# Antibody mutations against an HMA domain-containing protein

The target was an HMA domain-containing protein from *Dipteronia sinensis*: MEQQMVIKVPMSGEKNRTKVLTIVAKTHGVTSVAIKGPDGDRVVVTGNRVDSAELTRSLRKKIGDATIVSMQSLNEST

The starting antibody Fv, numbered sequentially along each chain: VH: EVQLLESGGGLVQPGGSLRLSCAASGLTDDDYEMTWVRQAPGKGLEWVSGIILLLGSTYYADSVKGRFTISRDNSKNTLYLQMNSLRAEDTAVYYCAKSSLLGGDSDYWGQGTLVTVSS VL: DIQMTQSPSSLSASVGDRVTITCRSSQGILNTLAWYQQKPEKAPQSLIYAATKLHSGVPSRFSGSGSGTDFTLTISNLQPEDFATYYCQQDLFPPYTFGGGTKVEIK

All structures, and the binding outcomes judged from them, were computed rather than measured.

## Step 1: Light-chain Phe93Ser

Light-chain Phe93Ser ranked far lower than the starting design. The phenylalanine in CDR-L3 had rested on the target's strand residues Gln4 and Val44, whereas the serine variant could not be placed reliably. A small hydroxyl group was probably a poor substitute for a ring covering that surface.

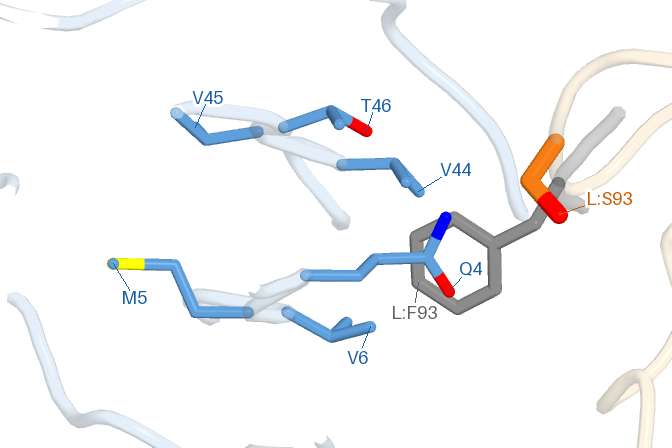
Light-chain Phe93Ser near target Gln4 and Val44, with the old side chain gray, the new one orange and target residues blue. These views use one predicted model apiece and draw its polar contacts as dashes; a bond that most other predictions lack is treated as absent in the text.

## Step 2: Heavy-chain Leu101Tyr

Predicted binding was greatly reduced by heavy-chain Leu101Tyr. This CDR-H3 leucine had touched target Leu21 and Ala34 while its backbone hydrogen-bonded to that of target Ile35. Tyrosine left the binding arrangement uncertain, perhaps because its ring did not fit between helix and strand.

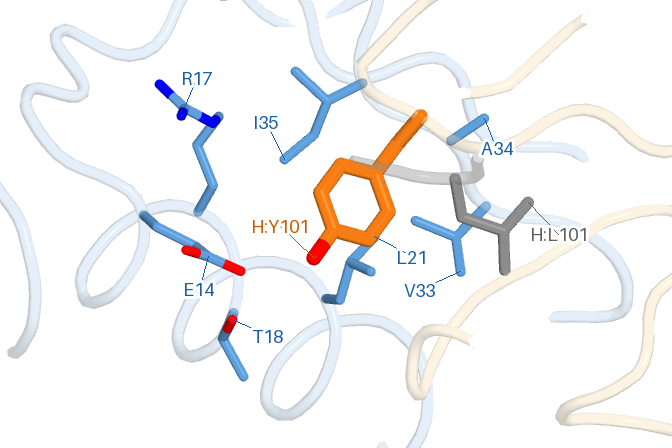
Heavy-chain Leu101Tyr, laid onto the earlier design's pose, near target Leu21, Ala34 and Ile35.

## Step 3: Light-chain Thr32Glu

Light-chain Thr32Glu ranked higher and became the parent sequence. Like threonine, glutamate lay against target Lys36, but it also hydrogen-bonded to the backbone of target Gly37. That longer reach apparently outweighed the loss of a salt bridge between light-chain Asp91 and target Lys36.

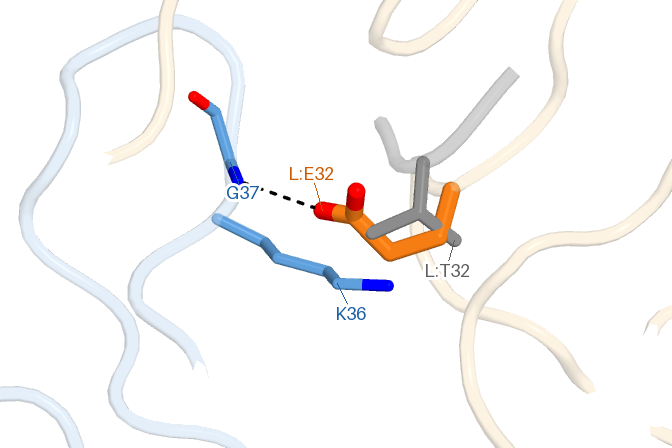
Light-chain Thr32Glu beside target Lys36 and Gly37.

## Step 4: Heavy-chain Tyr59Phe + Gly103Asn + light-chain Leu30Val

Computed binding went down sharply with heavy-chain Tyr59Phe + Gly103Asn + light-chain Leu30Val. Phenylalanine still touched target Thr31 and Ser32 but, lacking a hydroxyl, lost the hydrogen bonds to Thr31. Asparagine gave up glycine's backbone bond to target Ile35, and valine lost leucine's contact with target Val6. This step could not apportion the cost among them.

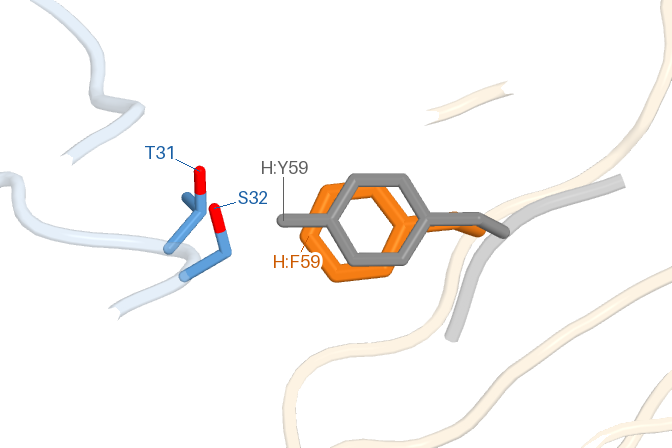
Heavy-chain Tyr59Phe beside target Thr31 and Ser32.

## Step 5: Heavy-chain Ile52Asn + Gly103Trp + Gly104Ser

Heavy-chain Ile52Asn + Gly103Trp + Gly104Ser improved predicted binding, and all were carried forward. Where isoleucine had simply touched target Ser32, asparagine hydrogen-bonded to it and to the target's Val33 backbone. Tryptophan exchanged glycine's bond to target Ile35 for one to the Gly37 backbone, and spread over target Arg17, Ile35, Lys36 and Pro38 through Gly40. Serine, like its predecessor, made no lasting contact. Both polar pairing and added burial may have contributed, but neither was isolated.

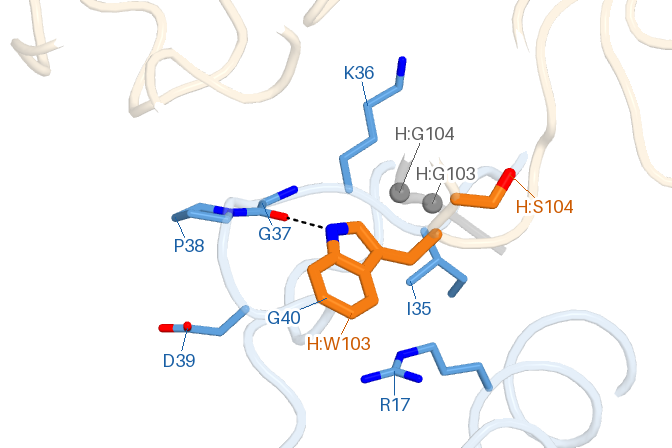
Heavy-chain Gly103Trp + Gly104Ser near target Arg17 and Ile35 through Gly40.

## Step 6: Heavy-chain Leu101Phe

The heavy-chain Leu101Phe variant was predicted to bind much more weakly than the parent sequence. Phenylalanine kept contact with target Leu21 but lost Ala34 and the backbone bond to Ile35. Heavy-chain Leu54, Leu102 and Trp103 also lost contacts, suggesting that hydrophobicity could not compensate for a different shape.

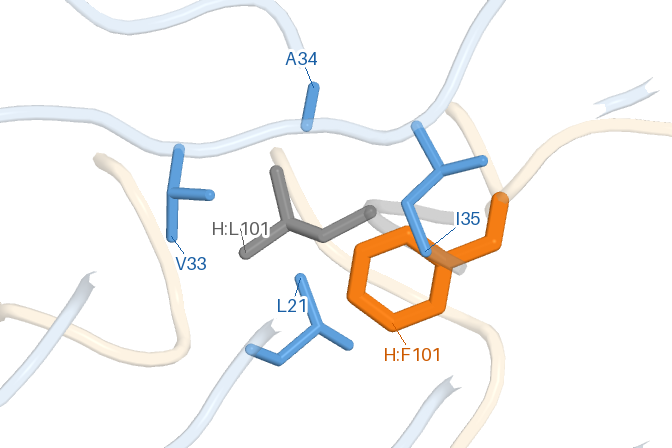
Heavy-chain Leu101Phe among target Leu21, Ala34 and Ile35.

## Step 7: Light-chain Asn31Gly

Predicted binding was essentially unchanged by light-chain Asn31Gly, which was not kept. Asparagine's contact with target Pro38 and hydrogen bond to target Arg42 disappeared. The backbone of light-chain Leu30 bonded to that arginine instead, possibly offsetting the loss.

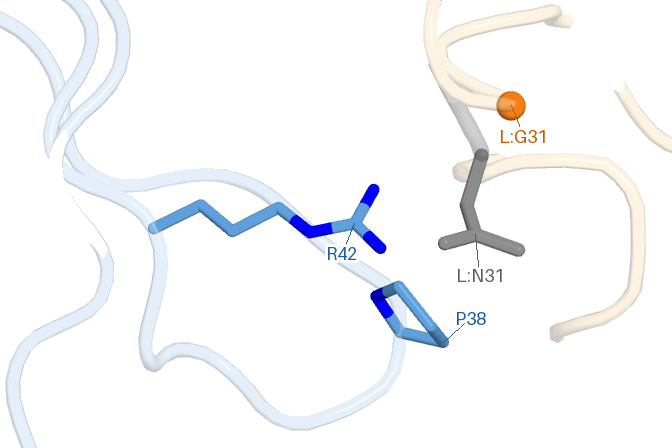
Light-chain Asn31Gly near target Pro38 and Arg42.

## Step 8: Light-chain Lys53Thr

Light-chain Lys53Thr ranked lower. The long CDR-L2 lysine had leaned on target Pro38, which threonine seemed too short to reach. Across the interface, heavy-chain Asn52 also lost its hydrogen bonds, so the cost may not have been purely local.

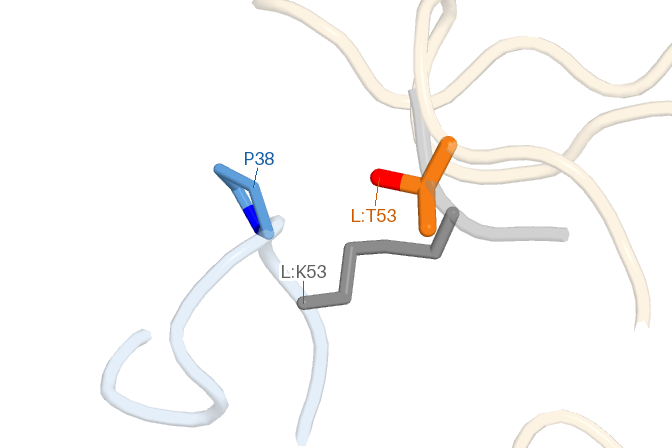
Light-chain Lys53Thr near target Pro38.

## Step 9: Heavy-chain Ser106Asp + light-chain Glu32His + Pro94Tyr

Together, heavy-chain Ser106Asp + light-chain Glu32His + Pro94Tyr reduced predicted binding. Heavy-chain position 106 remained out of steady contact. Histidine stayed against target Lys36, but both it and heavy-chain Trp103 now lacked bonds to target Gly37. Tyrosine gained a hydrogen bond to target Ser32, where proline had only grazed Gln4. Losses around the target loop apparently outweighed the gains, though no mutation could be singled out.

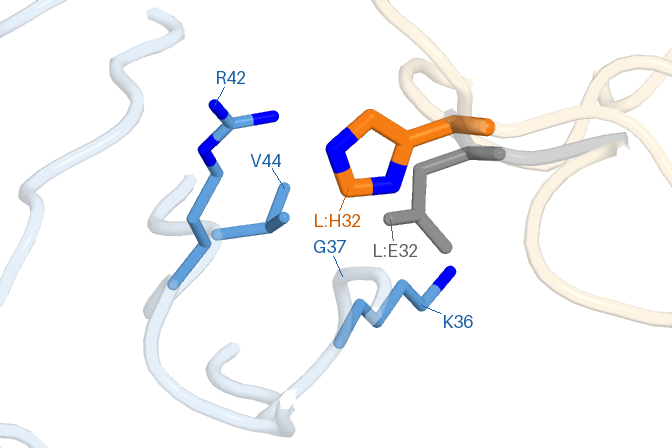
Light-chain Glu32His with target Lys36, Gly37, Arg42 and Val44.

## Step 10: Heavy-chain Asp31Phe

With heavy-chain Asp31Phe, computed binding went up, giving a new parent sequence. The CDR-H1 aspartate had touched target Leu21, and phenylalanine covered both Leu21 and Thr18, a helical turn away. A nonpolar ring plausibly suited this patch better than a charge, even though heavy-chain Asn52 lost its bond to target Ser32.

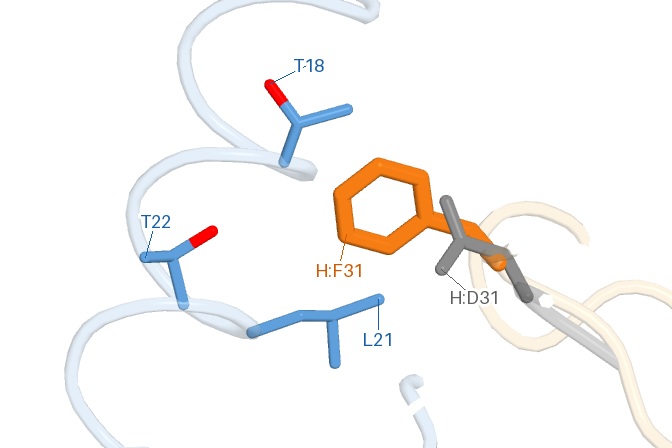
Heavy-chain Asp31Phe beside target Thr18, Leu21 and Thr22.

## Step 11: Heavy-chain Leu101Lys

Heavy-chain Leu101Lys ranked far below the parent sequence. Leucine's contact with target Ala34 and backbone bond to target Ile35 vanished, and lysine found no stable partner. Taken with the aromatic replacements, this suggested a site suited to a compact, branched, nonpolar side chain.

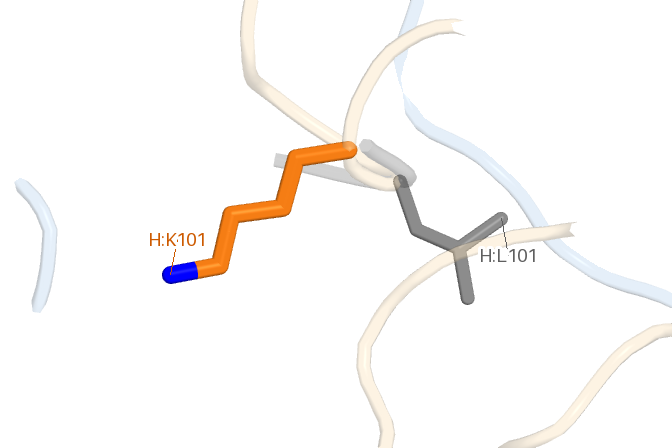
Heavy-chain Leu101Lys, with the old binder laid onto the new pose and no target residue close enough to draw.

## Step 12: Heavy-chain Leu55Gln + light-chain Glu32Phe + Leu92Thr

The combination heavy-chain Leu55Gln + light-chain Glu32Phe + Leu92Thr was expected to hurt binding. Glutamine preserved leucine's contacts and added hydrogen bonds to the target backbone at Val30, Ser32 and Val33. Phenylalanine touched more surface but lost the bond to target Gly37, while threonine only brushed target Val44, where leucine had nestled. The losses, or the cost of burying a polar amide, may have exceeded the gains.

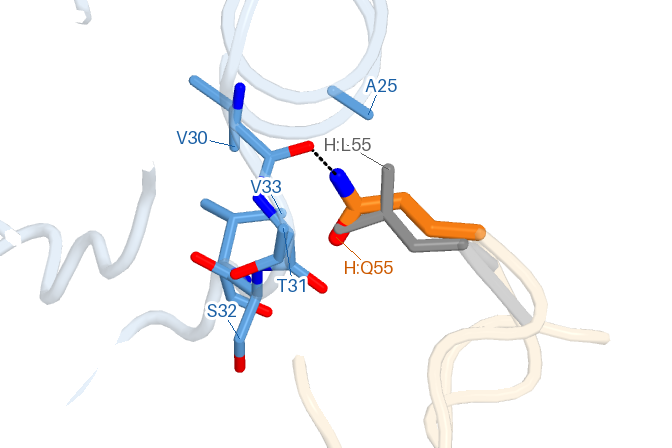
Heavy-chain Leu55Gln near target Ala25 and Val30 through Val33.

## Step 13: Light-chain Ala51Asn

Light-chain Ala51Asn ranked about level with the parent sequence and was set aside. Neither side chain engaged the target consistently, which probably explained the indifference.

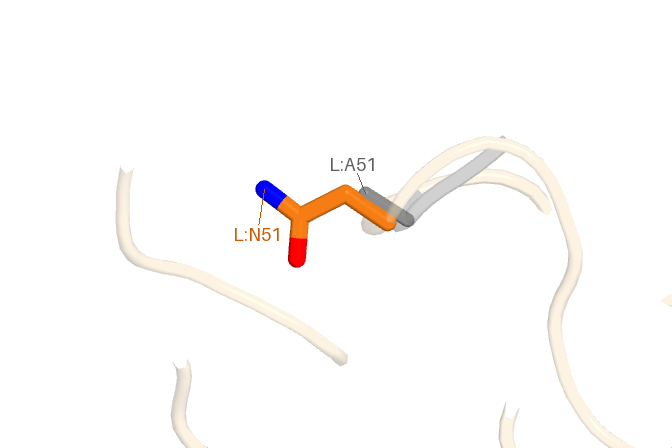
Light-chain Ala51Asn, with no target residue near enough to draw.

## Step 14: Heavy-chain Met34Asp

The heavy-chain Met34Asp variant was predicted to bind more tightly and became the parent sequence. Neither residue held any steady contact with the target, so direct contacts did not explain the gain. An indirect effect was possible: heavy-chain Asn52 regained its bond to target Ser32, and heavy-chain Leu55 reached target Val30.

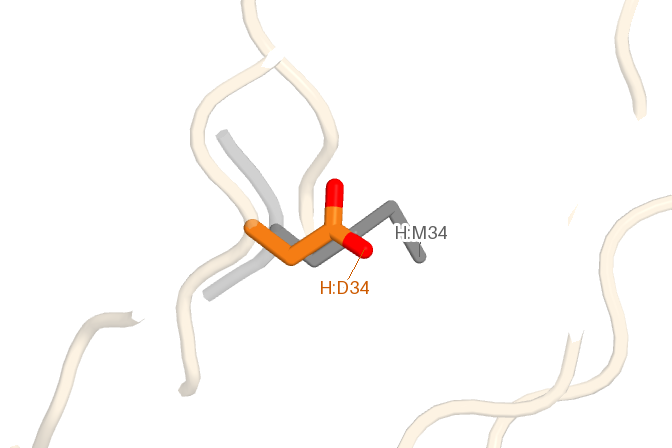
Heavy-chain Met34Asp, with no target residue within drawing range.

## Step 15: Heavy-chain Ser57Thr

Computed binding held about steady with heavy-chain Ser57Thr, and serine was retained. Both residues touched target Thr31 and hydrogen-bonded to its backbone, so the extra methyl group appeared to add little.

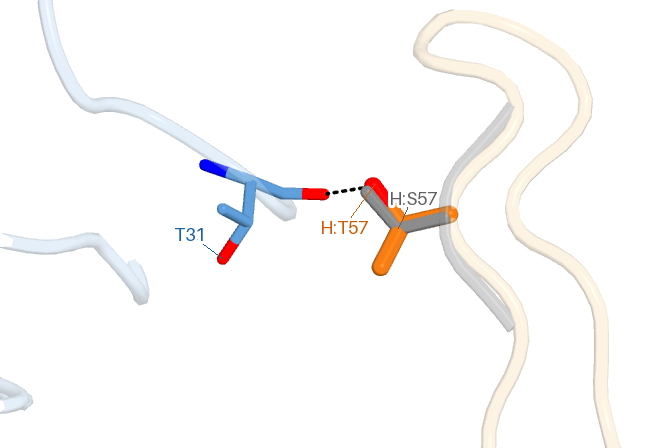
Heavy-chain Ser57Thr beside target Thr31.

## Step 16: Light-chain Leu30Val

On its own, light-chain Leu30Val reduced predicted binding. Leucine had reached target Val6, whereas the shorter valine merely skimmed target Arg42. Heavy-chain Ser104 also lost a bond it had by then formed to the target's Ile35 backbone. This mutation therefore probably accounted for part of the decline in step 4.

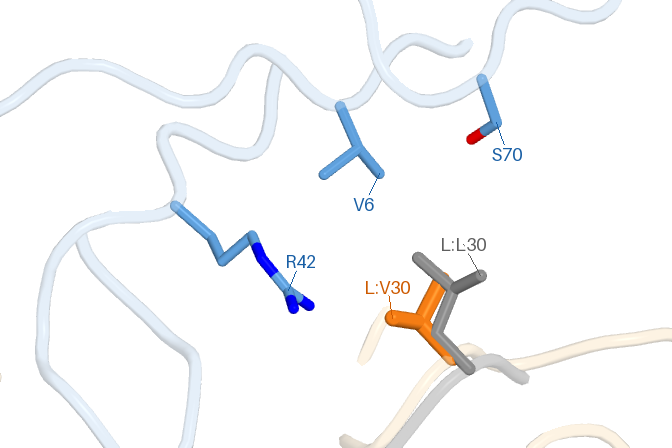
Light-chain Leu30Val with target Val6, Arg42 and Ser70.

## Step 17: Light-chain Tyr96Glu

Light-chain Tyr96Glu left predicted binding roughly unchanged and was not adopted. Tyrosine had made only glancing contact with target Lys36, and glutamate formed no lasting pair with it despite the opposite charge.

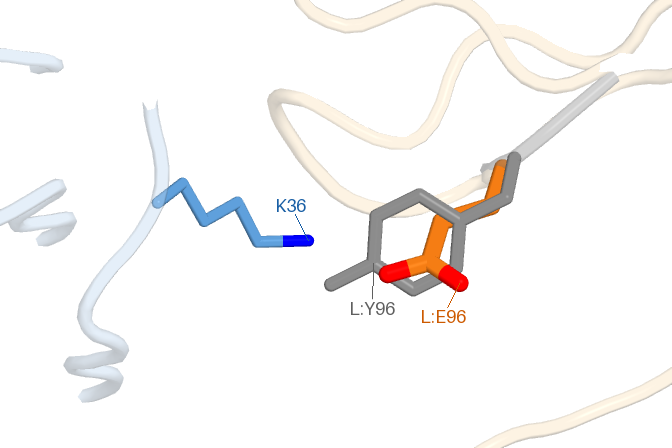
Light-chain Tyr96Glu near target Lys36.

## The resulting design and the target's preferences

The best design carried heavy-chain Asp31Phe + Met34Asp + Ile52Asn + Gly103Trp + Gly104Ser and light-chain Thr32Glu. It ranked far higher than the start, with a confidently predicted interface.

Its sequence: VH: EVQLLESGGGLVQPGGSLRLSCAASGLTDDFYEDTWVRQAPGKGLEWVSGINLLLGSTYYADSVKGRFTISRDNSKNTLYLQMNSLRAEDTAVYYCAKSSLLWSDSDYWGQGTLVTVSS VL: DIQMTQSPSSLSASVGDRVTITCRSSQGILNELAWYQQKPEKAPQSLIYAATKLHSGVPSRFSGSGSGTDFTLTISNLQPEDFATYYCQQDLFPPYTFGGGTKVEIK

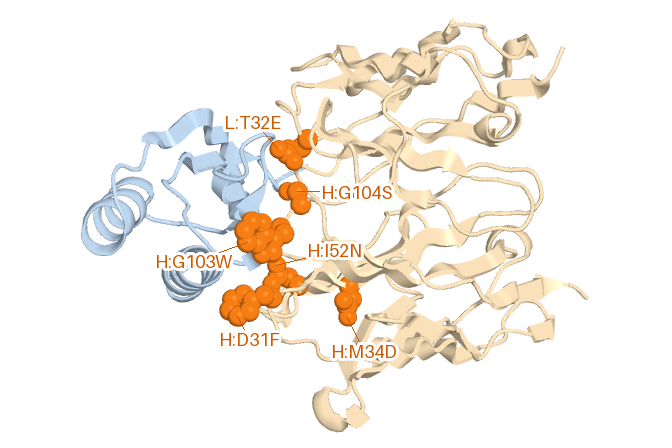
The final complex, with the target pale blue, the binder pale orange and side chains differing from the start as orange spheres.

On the heavy chain, the predictions favored nonpolar cover for the target helix from Phe31, Leu54, Leu55 and Leu102, and especially Leu101 beside target Ala34 and Ile35. Along target Thr31 to Val33, they favored hydrogen-bonding side chains: Asn52, serine or threonine at 57, and probably Tyr59. Heavy-chain Trp103 ended against target Glu14 and Arg17, but its contribution was never separated from those of Asn52 and Ser104. Heavy-chain Asp34 was favored without direct contact.

On the light chain, they favored Glu32 reaching the target's Gly37 backbone, Lys53 against target Pro38, and sizeable hydrophobic residues at 30, 93 and perhaps 92 over target Val6 and Val44. They argued against aromatic rings or lysine at heavy-chain 101, smaller side chains at light-chain 30, 53 and 93, and combinations that sacrificed existing hydrogen bonds to the target backbone.